The target is a putative transcriptional regulatory protein from Actinomycetes, and the binder is an antibody Fv, a paired heavy (H:) and light (L:) variable domain.

Target sequence: MATQIAKALLDAPDFIRLGLMLALERRPTEPRARTMFLQVRAQAFGQLVENFREFTPGLTDAHAHQVATYAMAGADGLFIAKEVGGDAVDLVALFELHARAIYDMARRFVEERKKR

Starting binder: VH: EVQLQQSGAELVKPGASVKISCKASGYTKTFRSMNWVKQSRGKSLEWIGYIRRYTGRTNYNQRFKGKATLTVDKSSSTAYIQLNSLTSEDSAVYYCARGDWYNTNVMAYWGQGTSVTVSS VL: DIVMTQTTSSLSASLGDRVTISCRASQDVYYFLNWYQQKPDGTVKLLLYYAAFLQSGVPSRFSGSGSGTDYSLTISNLEPEDIATYYCQQTFSRTRTFGGGTKLEIK

The predicted pose of the binder on its target:
């Protein structure tokens, strides 16, 4: 549920904030926290791919991975938008919009293949 | 400690069916999905499919559709594979394997394997 | 189906050696590549996932690398318990596939 994810980020943003900072600000010797963040993301990404395959039957392998990549990238971007824009950014509303866009994209991929 | 306990070896005749159980116990006796893998003597591992514990949804290798049926009993934390219309080519060791709760894209924990021998 | 090829079916090495086992996919698998160890008694365990992440409880002498179609498993400081067959597996495709395996023996 996109609303639940957005609320979790609002309630406890430190993990994502630190992780994104460590992912972007490279260092001569990377801290272990960066590796741990990337491991968590890899596990989440794999789960998301399988969820899209299950909830949107007929996705190709490439489309399932693209949808999952775009979903995570959008979530990261929305978190950054909230960090930059503060109270002007309604994170919950934007996560709901993002979830709808992602679902529509996945479903359209399948529908376009059926029309061929 | 995670343990997946499979049912014992089976010796069966061609045309028969067999049902293998895989019971999860120990620290993570609750699983999200269970995979099944076949290994013929002296050969590589071959993925059969997985089943989701809570939804019963399956993902089969097309090669095994019609041959294998995956089921799960949520209350006993037990997954099953049924193999139908057995031939000598079905003789193999069959493994169950599950992922971590947060990473179903791996087979982190494996059962001990169940030998199935099909002979006339 | 994505074909996973381990061109070396058997590998012989001495204790303390550094060995590398190769795996090639028939198409890009975008790091969705796992490594498994099967002991002679049939026991199987996961070593690495997502090409390079070490599974909990696996010794740090195991490491993974690669991208695209080419991946490898490296074992540094080979120990007697490392006698096993090593399999790669891709999970990029809905249909998971394994490589043919590389049997590691100690001289």
């Amino acid at each position: 549920m996109a609303t639940q994810i957005a609320k979790a980020l609002l309630d406890a943003p430190d993990f994502i904030r630190l992780g994104l900072m460590l992912a972007l600000e490279r260092r001569p010797t990377e801290p272990r926290a960066r590796t741990m963040f990337l491991q968590v993301r890899a596990q989440a990404f794999g789960q998301l791919v399988e969820n899209f395959r299950e909830f949107t039957p007929g996705l190709t392998d490439a489309h399932a991975h693209q949808v999952a990549t775009y979903a995570m990238a959008g979530a990261d971007g929305l978190f950054i938008a909230k960090e930059v824009g503060g109270d002007a950014v309604d994170l919950v509303a934007l996560f709901e919009l993002h979830a709808r866009a992602i679902y529509d994209m996945a479903r359209r991929f399948v529908e376009e293949r059926k029309k061929r | 400690e995670v343990q997946l306990q499979q049912s014992g070896a089976e010796l069966v005749k061609p045309g028969a069916s067999v049902k293998i159980s895989c019971k999860a116990s120990g620290y993570t006796k609750t699983f999200r999905s269970m995979n099944w893998v076949k290994q013929s003597r002296g050969k590589s591992l071959e993925w059969i499919g997985y089943i989701r514990r809570y939804t019963g949804r399956t993902n089969y290798n097309q090669r095994f559709k019609g041959k294998a049926t995956l089921t799960v009993d949520k209350s006993s934390s037990t997954a099953y594979i049924q193999l139908n219309s057995l031939t000598s080519e079905d003789s193999a060791v069959y493994y169950c394997a599950r992922g971590d709760w947060y990473n179903t894209n791996v087979m982190a924990y494996w059962g001990q394997g169940t030998s199935v021998t099909v002979s006339s | 189906d994505i074909v996973m090829t381990q061109t070396t079916s058997s590998l012989s090495a001495s204790l303390g050696d550094r060995v590398t086992i190769s795996c090639r996919a028939s198409q890009d698998v975008y790091y969705f590549l796992n490594w498994y160890q099967q002991k002679p008694d049939g026991t199987v365990k996961l070593l690495l996932y997502y090409a390079a992440f070490l599974q909990s409880g696996v010794p740090s002498r195991f490491s993974g690398s690669g991208s695209g179609t080419d991946y490898s498993l490296t074992i540094s400081n080979l120990e007697p318990e490392d006698i096993a067959t090593y399999y790669c597996q891709q999970t990029f495709s809905r249909t998971r596939t394994f490589g043919g395996g590389t049997k590691l023996e100690i001289k």

Residues are numbered sequentially along each chain. The structures are computed models, and each effect on binding is likewise a computational call, based on how a structure prediction model scored the interface; nothing here was measured.

The first trial makes two edits to the starting binder. With H:Tyr50Phe and L:Tyr50Met in place, binding is predicted to fall. H:Tyr50, in CDR-H2, hydrogen-bonds to target Glu50; phenylalanine has no hydroxyl to do so and is left with only a marginal contact. L:Met50, in CDR-L2, still rests against target Ala42, as the tyrosine did. The lost polar contact on the heavy chain is a likely contributor, but the edits were not separated. The starting binder stays as the working design.

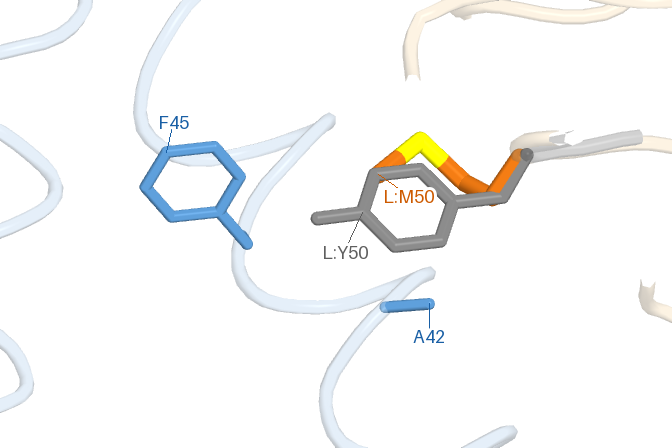
L:Tyr50Met near target Ala42 and Phe45, with the old side chain in gray, the new one in orange and the target's residues in blue. Dashes in these pictures mark polar contacts in a single prediction; the text follows the consensus of the predictions, so the two can differ.

The next trial pairs a CDR-H3 edit with one at the edge of CDR-L2. Following H:Tyr102Asn and L:Tyr49Phe, this binder is predicted to bind the target about as tightly as the working design. H:Asn102 sits more firmly against target Gln47 than the tyrosine did. L:Phe49 gives up a hydrogen bond to target Gln43 and leans on Gln39 instead. A gain on one chain may offset a loss on the other. Neither edit is carried forward.

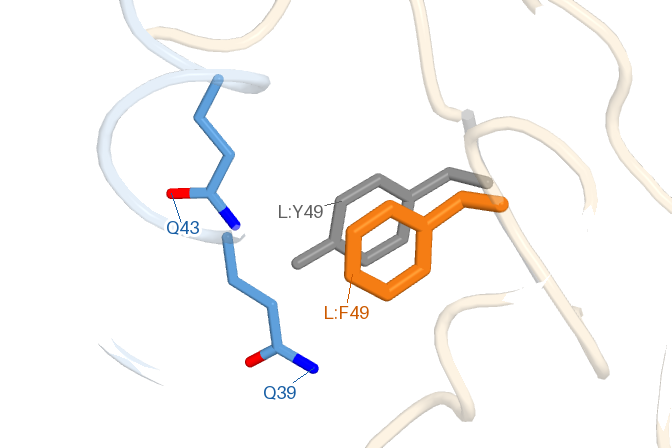
L:Tyr49Phe beside target Gln39 and Gln43.

Three edits come next, two on the heavy chain and one on the light. Binding of this binder to the target, given H:Tyr50Arg, H:Thr104Arg and L:Phe92Thr, is predicted to drop sharply. In the working design, H:Tyr50 bonds to target Glu50, H:Thr104 bonds to Gln47, and L:Phe92 lies against Asp61 and His65 while its backbone bonds to Arg53 and His65. The model finds no reliable placement for the triple variant, so its new contacts can't be read. Losing the aromatic ring at L:92 may be part of the problem. The working design is unchanged.

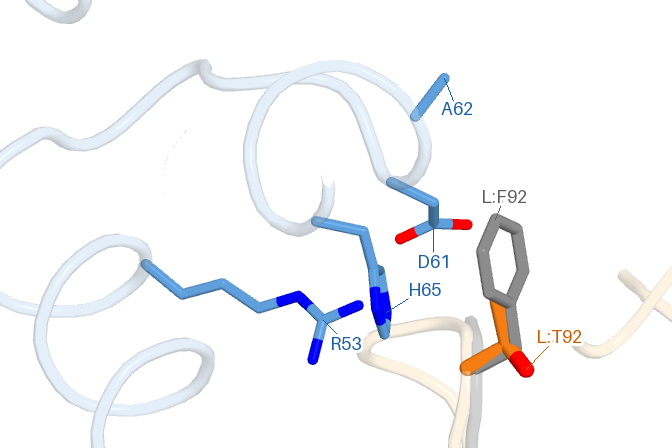
L:Phe92Thr, laid onto the earlier design's pose, near target Arg53, Asp61, Ala62 and His65.

All the edits in this trial are on the light chain. The L:Phe53Trp, L:Leu54Asp and L:Ser93Arg variant is predicted to lose a great deal of affinity for the target. L:Phe53 nestles against target Leu38, Gln39 and Ala42, L:Leu54 has only a faint contact with Gln39, and L:Ser93 hydrogen-bonds to Asp61. Again no dependable pose emerges. Tryptophan and arginine are both much larger than the residues they replace, and may simply lack room. The edits are dropped.

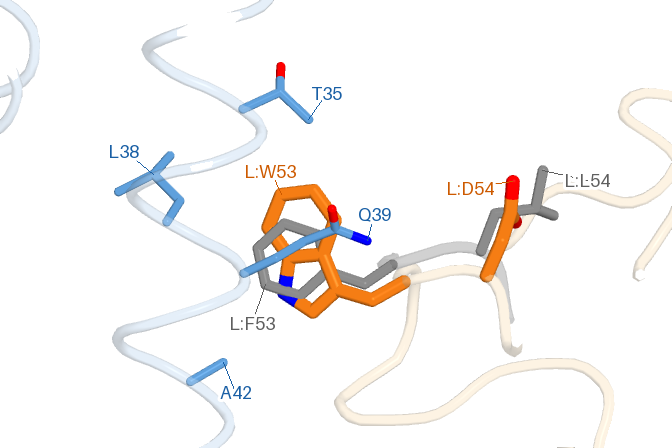
L:Phe53Trp and L:Leu54Asp near target Thr35, Leu38, Gln39 and Ala42.

Now one edit falls in CDR-H2 and one in CDR-L3. With H:Tyr54Arg and L:Arg94Ala in place, binding is predicted to rise. Residue H:54 has no steady target contact before or after. L:Ala94 keeps what the arginine had: contact with target Arg53 and a backbone hydrogen bond to Asp61. Removing a positive charge beside Arg53 may ease repulsion, though the trial cannot say which edit matters more. Both are carried forward into a new working design.

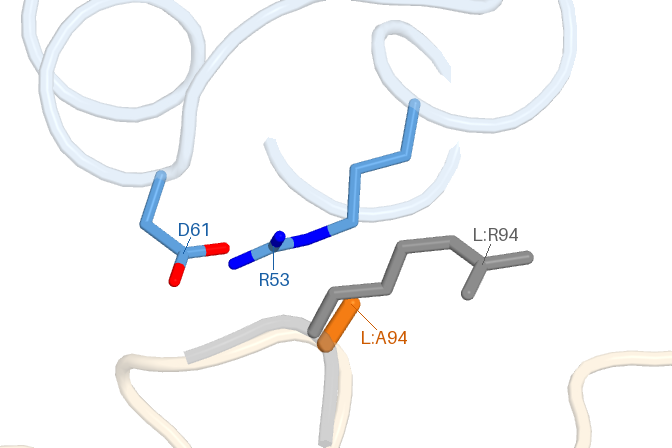
L:Arg94Ala beside target Arg53 and Asp61.

L:Tyr50 is edited again, this time alongside L:Ser93. Following L:Tyr50Met and L:Ser93Gly, this binder is predicted to bind the target far less tightly. L:Met50 keeps its contact with target Ala42, while L:Gly93, with no side chain to offer, loses the hydrogen bond to Asp61. New hydrogen bonds from H:Arg52 to Asn51 and from H:Asn105 to the backbone of Gly46 do not rescue the prediction. The missing serine hydroxyl is a plausible cause. The working design stands.

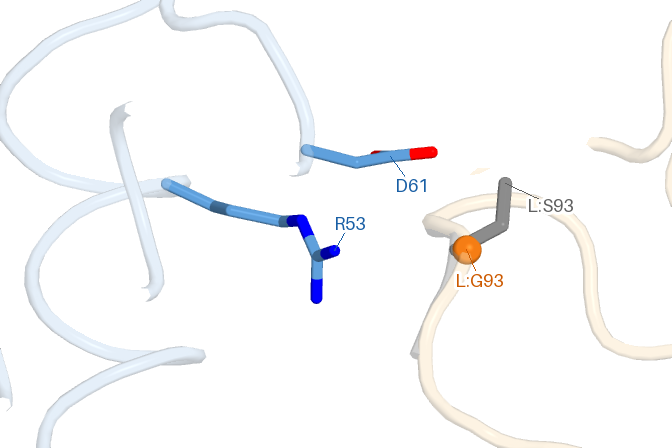
L:Ser93Gly near target Arg53 and Asp61.

Two neighbors in CDR-L3 change together. Binding of this binder to the target, given L:Phe92Ser and L:Ser93His, is predicted to drop steeply. The pair replaces an aromatic ring lying against target Asp61 and His65, and a small side chain bonded to Asp61. The model cannot settle on a pose. Serine is probably too small and polar to stand in for the ring. Neither edit is kept.

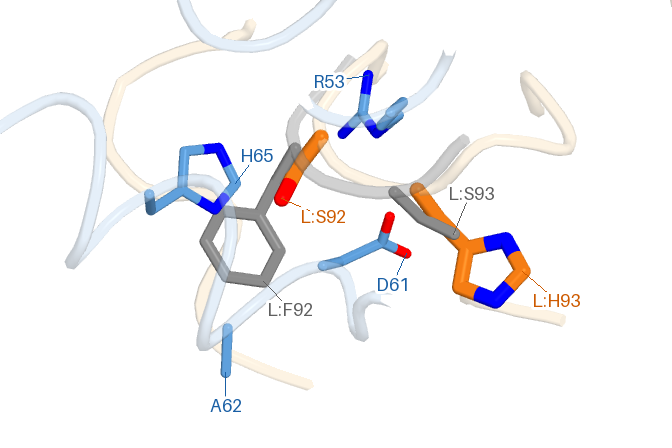
L:Phe92Ser and L:Ser93His near target Arg53, Asp61, Ala62 and His65.

The same light-chain position gets a different residue here, together with an edit in CDR-H3. The H:Trp101Gly and L:Phe92Tyr variant is predicted to gain affinity for the target. H:101 has no steady target contact with either residue. L:Tyr92 still lies against target Asp61 and His65 and keeps its backbone bond to Arg53, though the one to His65 is gone. These contacts do not explain the gain; at most, the added hydroxyl may suit polar surroundings. Both edits join the working design.

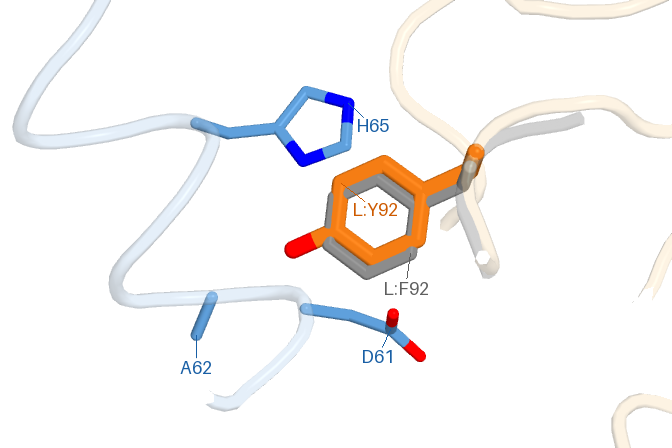
L:Phe92Tyr near target Asp61, Ala62 and His65.

This trial touches both CDR3 loops. With H:Asn105Lys, L:Ser93His and L:Arg96Asn in place, binding is predicted to fall a long way. H:Asn105 has only light contact with target Gly46 and Glu50. L:Ser93 bonds to Asp61, and L:Arg96 forms a salt bridge with Glu50 despite sitting close to the like-charged Arg53. The variant has no trustworthy pose. Neutral asparagine cannot replace that salt bridge, which may be one reason among several. The edits are set aside.

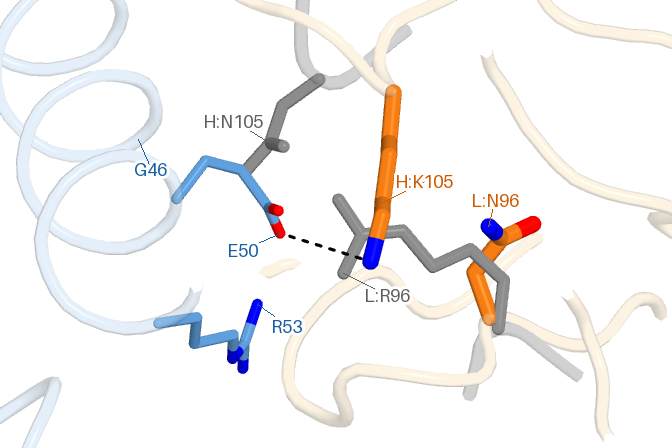
H:Asn105Lys and L:Arg96Asn near target Gly46, Glu50 and Arg53.

Here a heavy-chain edit meets another change at L:Ser93. Following H:Thr104His and L:Ser93Asn, this binder is predicted to bind the target far less tightly. H:His104 keeps the hydrogen bond to target Gln47 and adds contact with Gln47 and Glu50. L:Asn93 touches Asp61 but no longer hydrogen-bonds to it, and L:Tyr92 loses its own contact there. The disturbance around Asp61 probably outweighs the heavy-chain contacts. The working design remains.

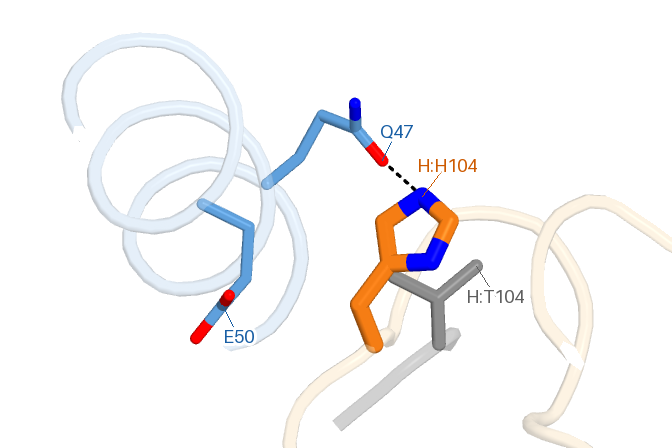
H:Thr104His near target Gln47 and Glu50.

Two light-chain positions seen earlier take new residues. Binding of this binder to the target, given L:Tyr50Leu and L:Ala94His, is predicted to drop heavily. Yet L:Leu50 still touches target Ala42, and L:His94 still touches Arg53 and keeps the backbone bond to Asp61. The listed contacts do not account for the result; losing the aromatic ring at L:50 is one possibility. Neither edit is adopted.

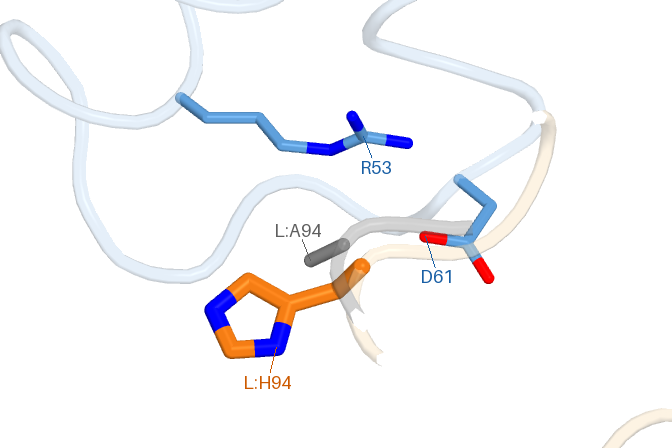
L:Ala94His beside target Arg53 and Asp61.

The heavy chain alone is edited next. The H:Arg52Glu and H:Asn103Trp variant is predicted to lose much of its affinity for the target. H:Arg52 forms a salt bridge with target Glu54; H:Glu52 puts a like charge there instead. H:Trp103 still rests on Gln43. H:Arg32 picks up a salt bridge with Glu54 and a hydrogen bond to Asn51, and the H:Thr104 backbone bonds to Gln47, but H:Tyr50 loses its bond to Glu50. Repulsion between the two glutamates is a reasonable suspect. The working design is kept.

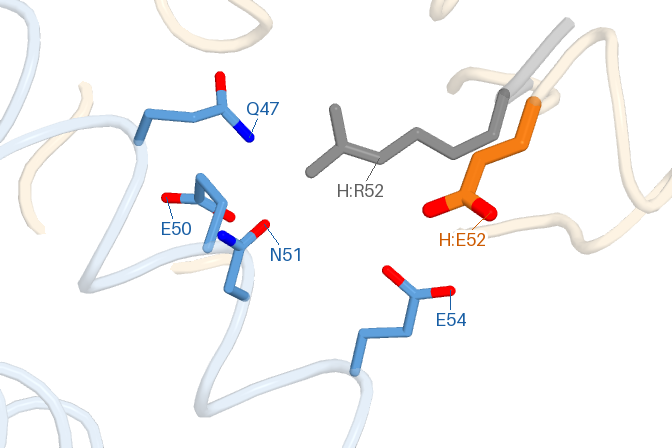
H:Arg52Glu near target Gln47, Glu50, Asn51 and Glu54.

Three contact residues change at once. With H:Tyr50Lys, L:Phe53Val and L:Tyr92Gln in place, binding is predicted to fall dramatically. The edits replace a tyrosine bonded to target Glu50, a phenylalanine set among Thr35, Leu38, Gln39 and Ala42, and a tyrosine lying against Asp61 and His65. No clear pose results. Removing three aromatic rings together likely strips away too much contact surface. None of the edits is retained.

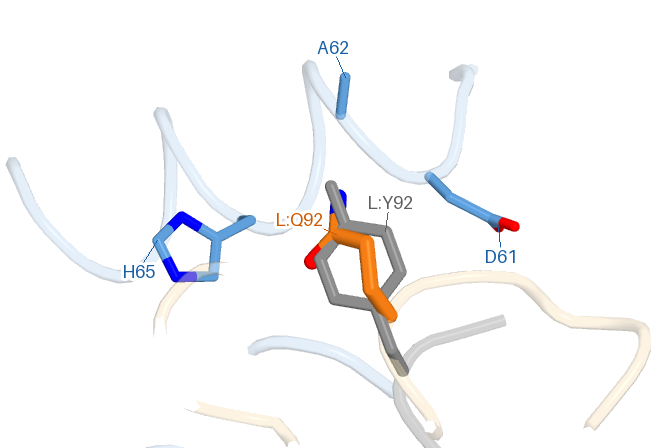
L:Tyr92Gln near target Asp61, Ala62 and His65.

The heavy chain takes three edits in this trial. Following H:Arg52Phe, H:Gly56Asn and H:Thr104Val, this binder is predicted to bind the target more tightly. H:Phe52 trades the salt bridge with target Glu54 for contact with Glu50, Arg53 and Glu54. H:Val104 trades its hydrogen bond to Gln47 for contact with Gln47 and Glu50, while H:56 stays without a steady contact. H:Arg32 now bonds to Asn51 and pairs with Glu54, and H:Arg54 reaches Phe55. An uncharged residue at H:52 may let H:Arg32 take over the charge pairing. All three edits are carried forward.

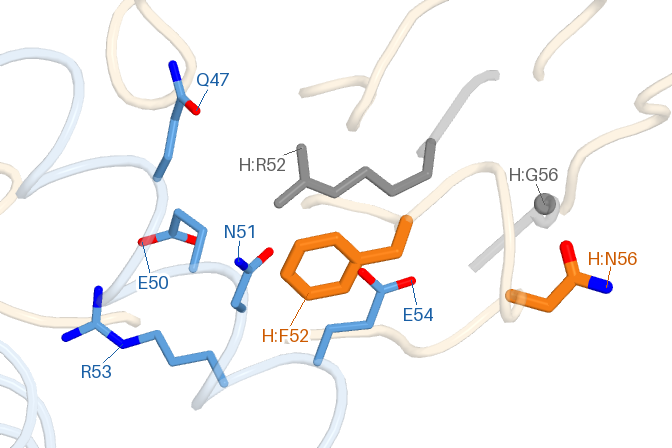
H:Arg52Phe and H:Gly56Asn near target Gln47, Glu50, Asn51, Arg53 and Glu54.

That last variant is the overall best, and its predicted binding is far better than the starting binder's. It carries H:Arg52Phe, H:Tyr54Arg, H:Gly56Asn, H:Trp101Gly, H:Thr104Val, L:Phe92Tyr and L:Arg94Ala.

Final binder: VH: EVQLQQSGAELVKPGASVKISCKASGYTKTFRSMNWVKQSRGKSLEWIGYIFRRTNRTNYNQRFKGKATLTVDKSSSTAYIQLNSLTSEDSAVYYCARGDGYNVNVMAYWGQGTSVTVSS VL: DIVMTQTTSSLSASLGDRVTISCRASQDVYYFLNWYQQKPDGTVKLLLYYAAFLQSGVPSRFSGSGSGTDYSLTISNLEPEDIATYYCQQTYSATRTFGGGTKLEIK

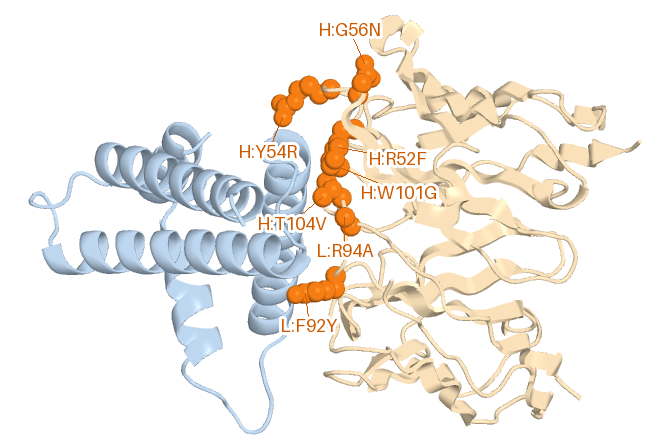
The whole final complex, with the target in pale blue, the binder in pale orange and the side chains that differ from the start as orange spheres.

What the predictions favor is a binder that answers the target's charges and keeps its aromatic residues. Around target Glu50 and Glu54, they favor tyrosine at H:50, arginines at H:32 and H:54, and phenylalanine at H:52; a glutamate at H:52 is best avoided. Valine at H:104 suits the patch by Gln47 and Glu50, though it was tested only in company. On the light chain, L:96 looks best left as arginine, paired with Glu50.

Near Asp61 and His65, L:92 wants an aromatic residue, with tyrosine in the final design; threonine, serine and glutamine all appeared in much weaker variants. L:93 wants serine, since every variant that replaced it fared far worse, always alongside other edits. Small alanine serves well at L:94 beside Arg53. Phenylalanine at L:53 fits the patch around Leu38 and Ala42, and tyrosine at L:50 is the safer choice against Ala42. Because every trial combined edits, these are leads to test one at a time.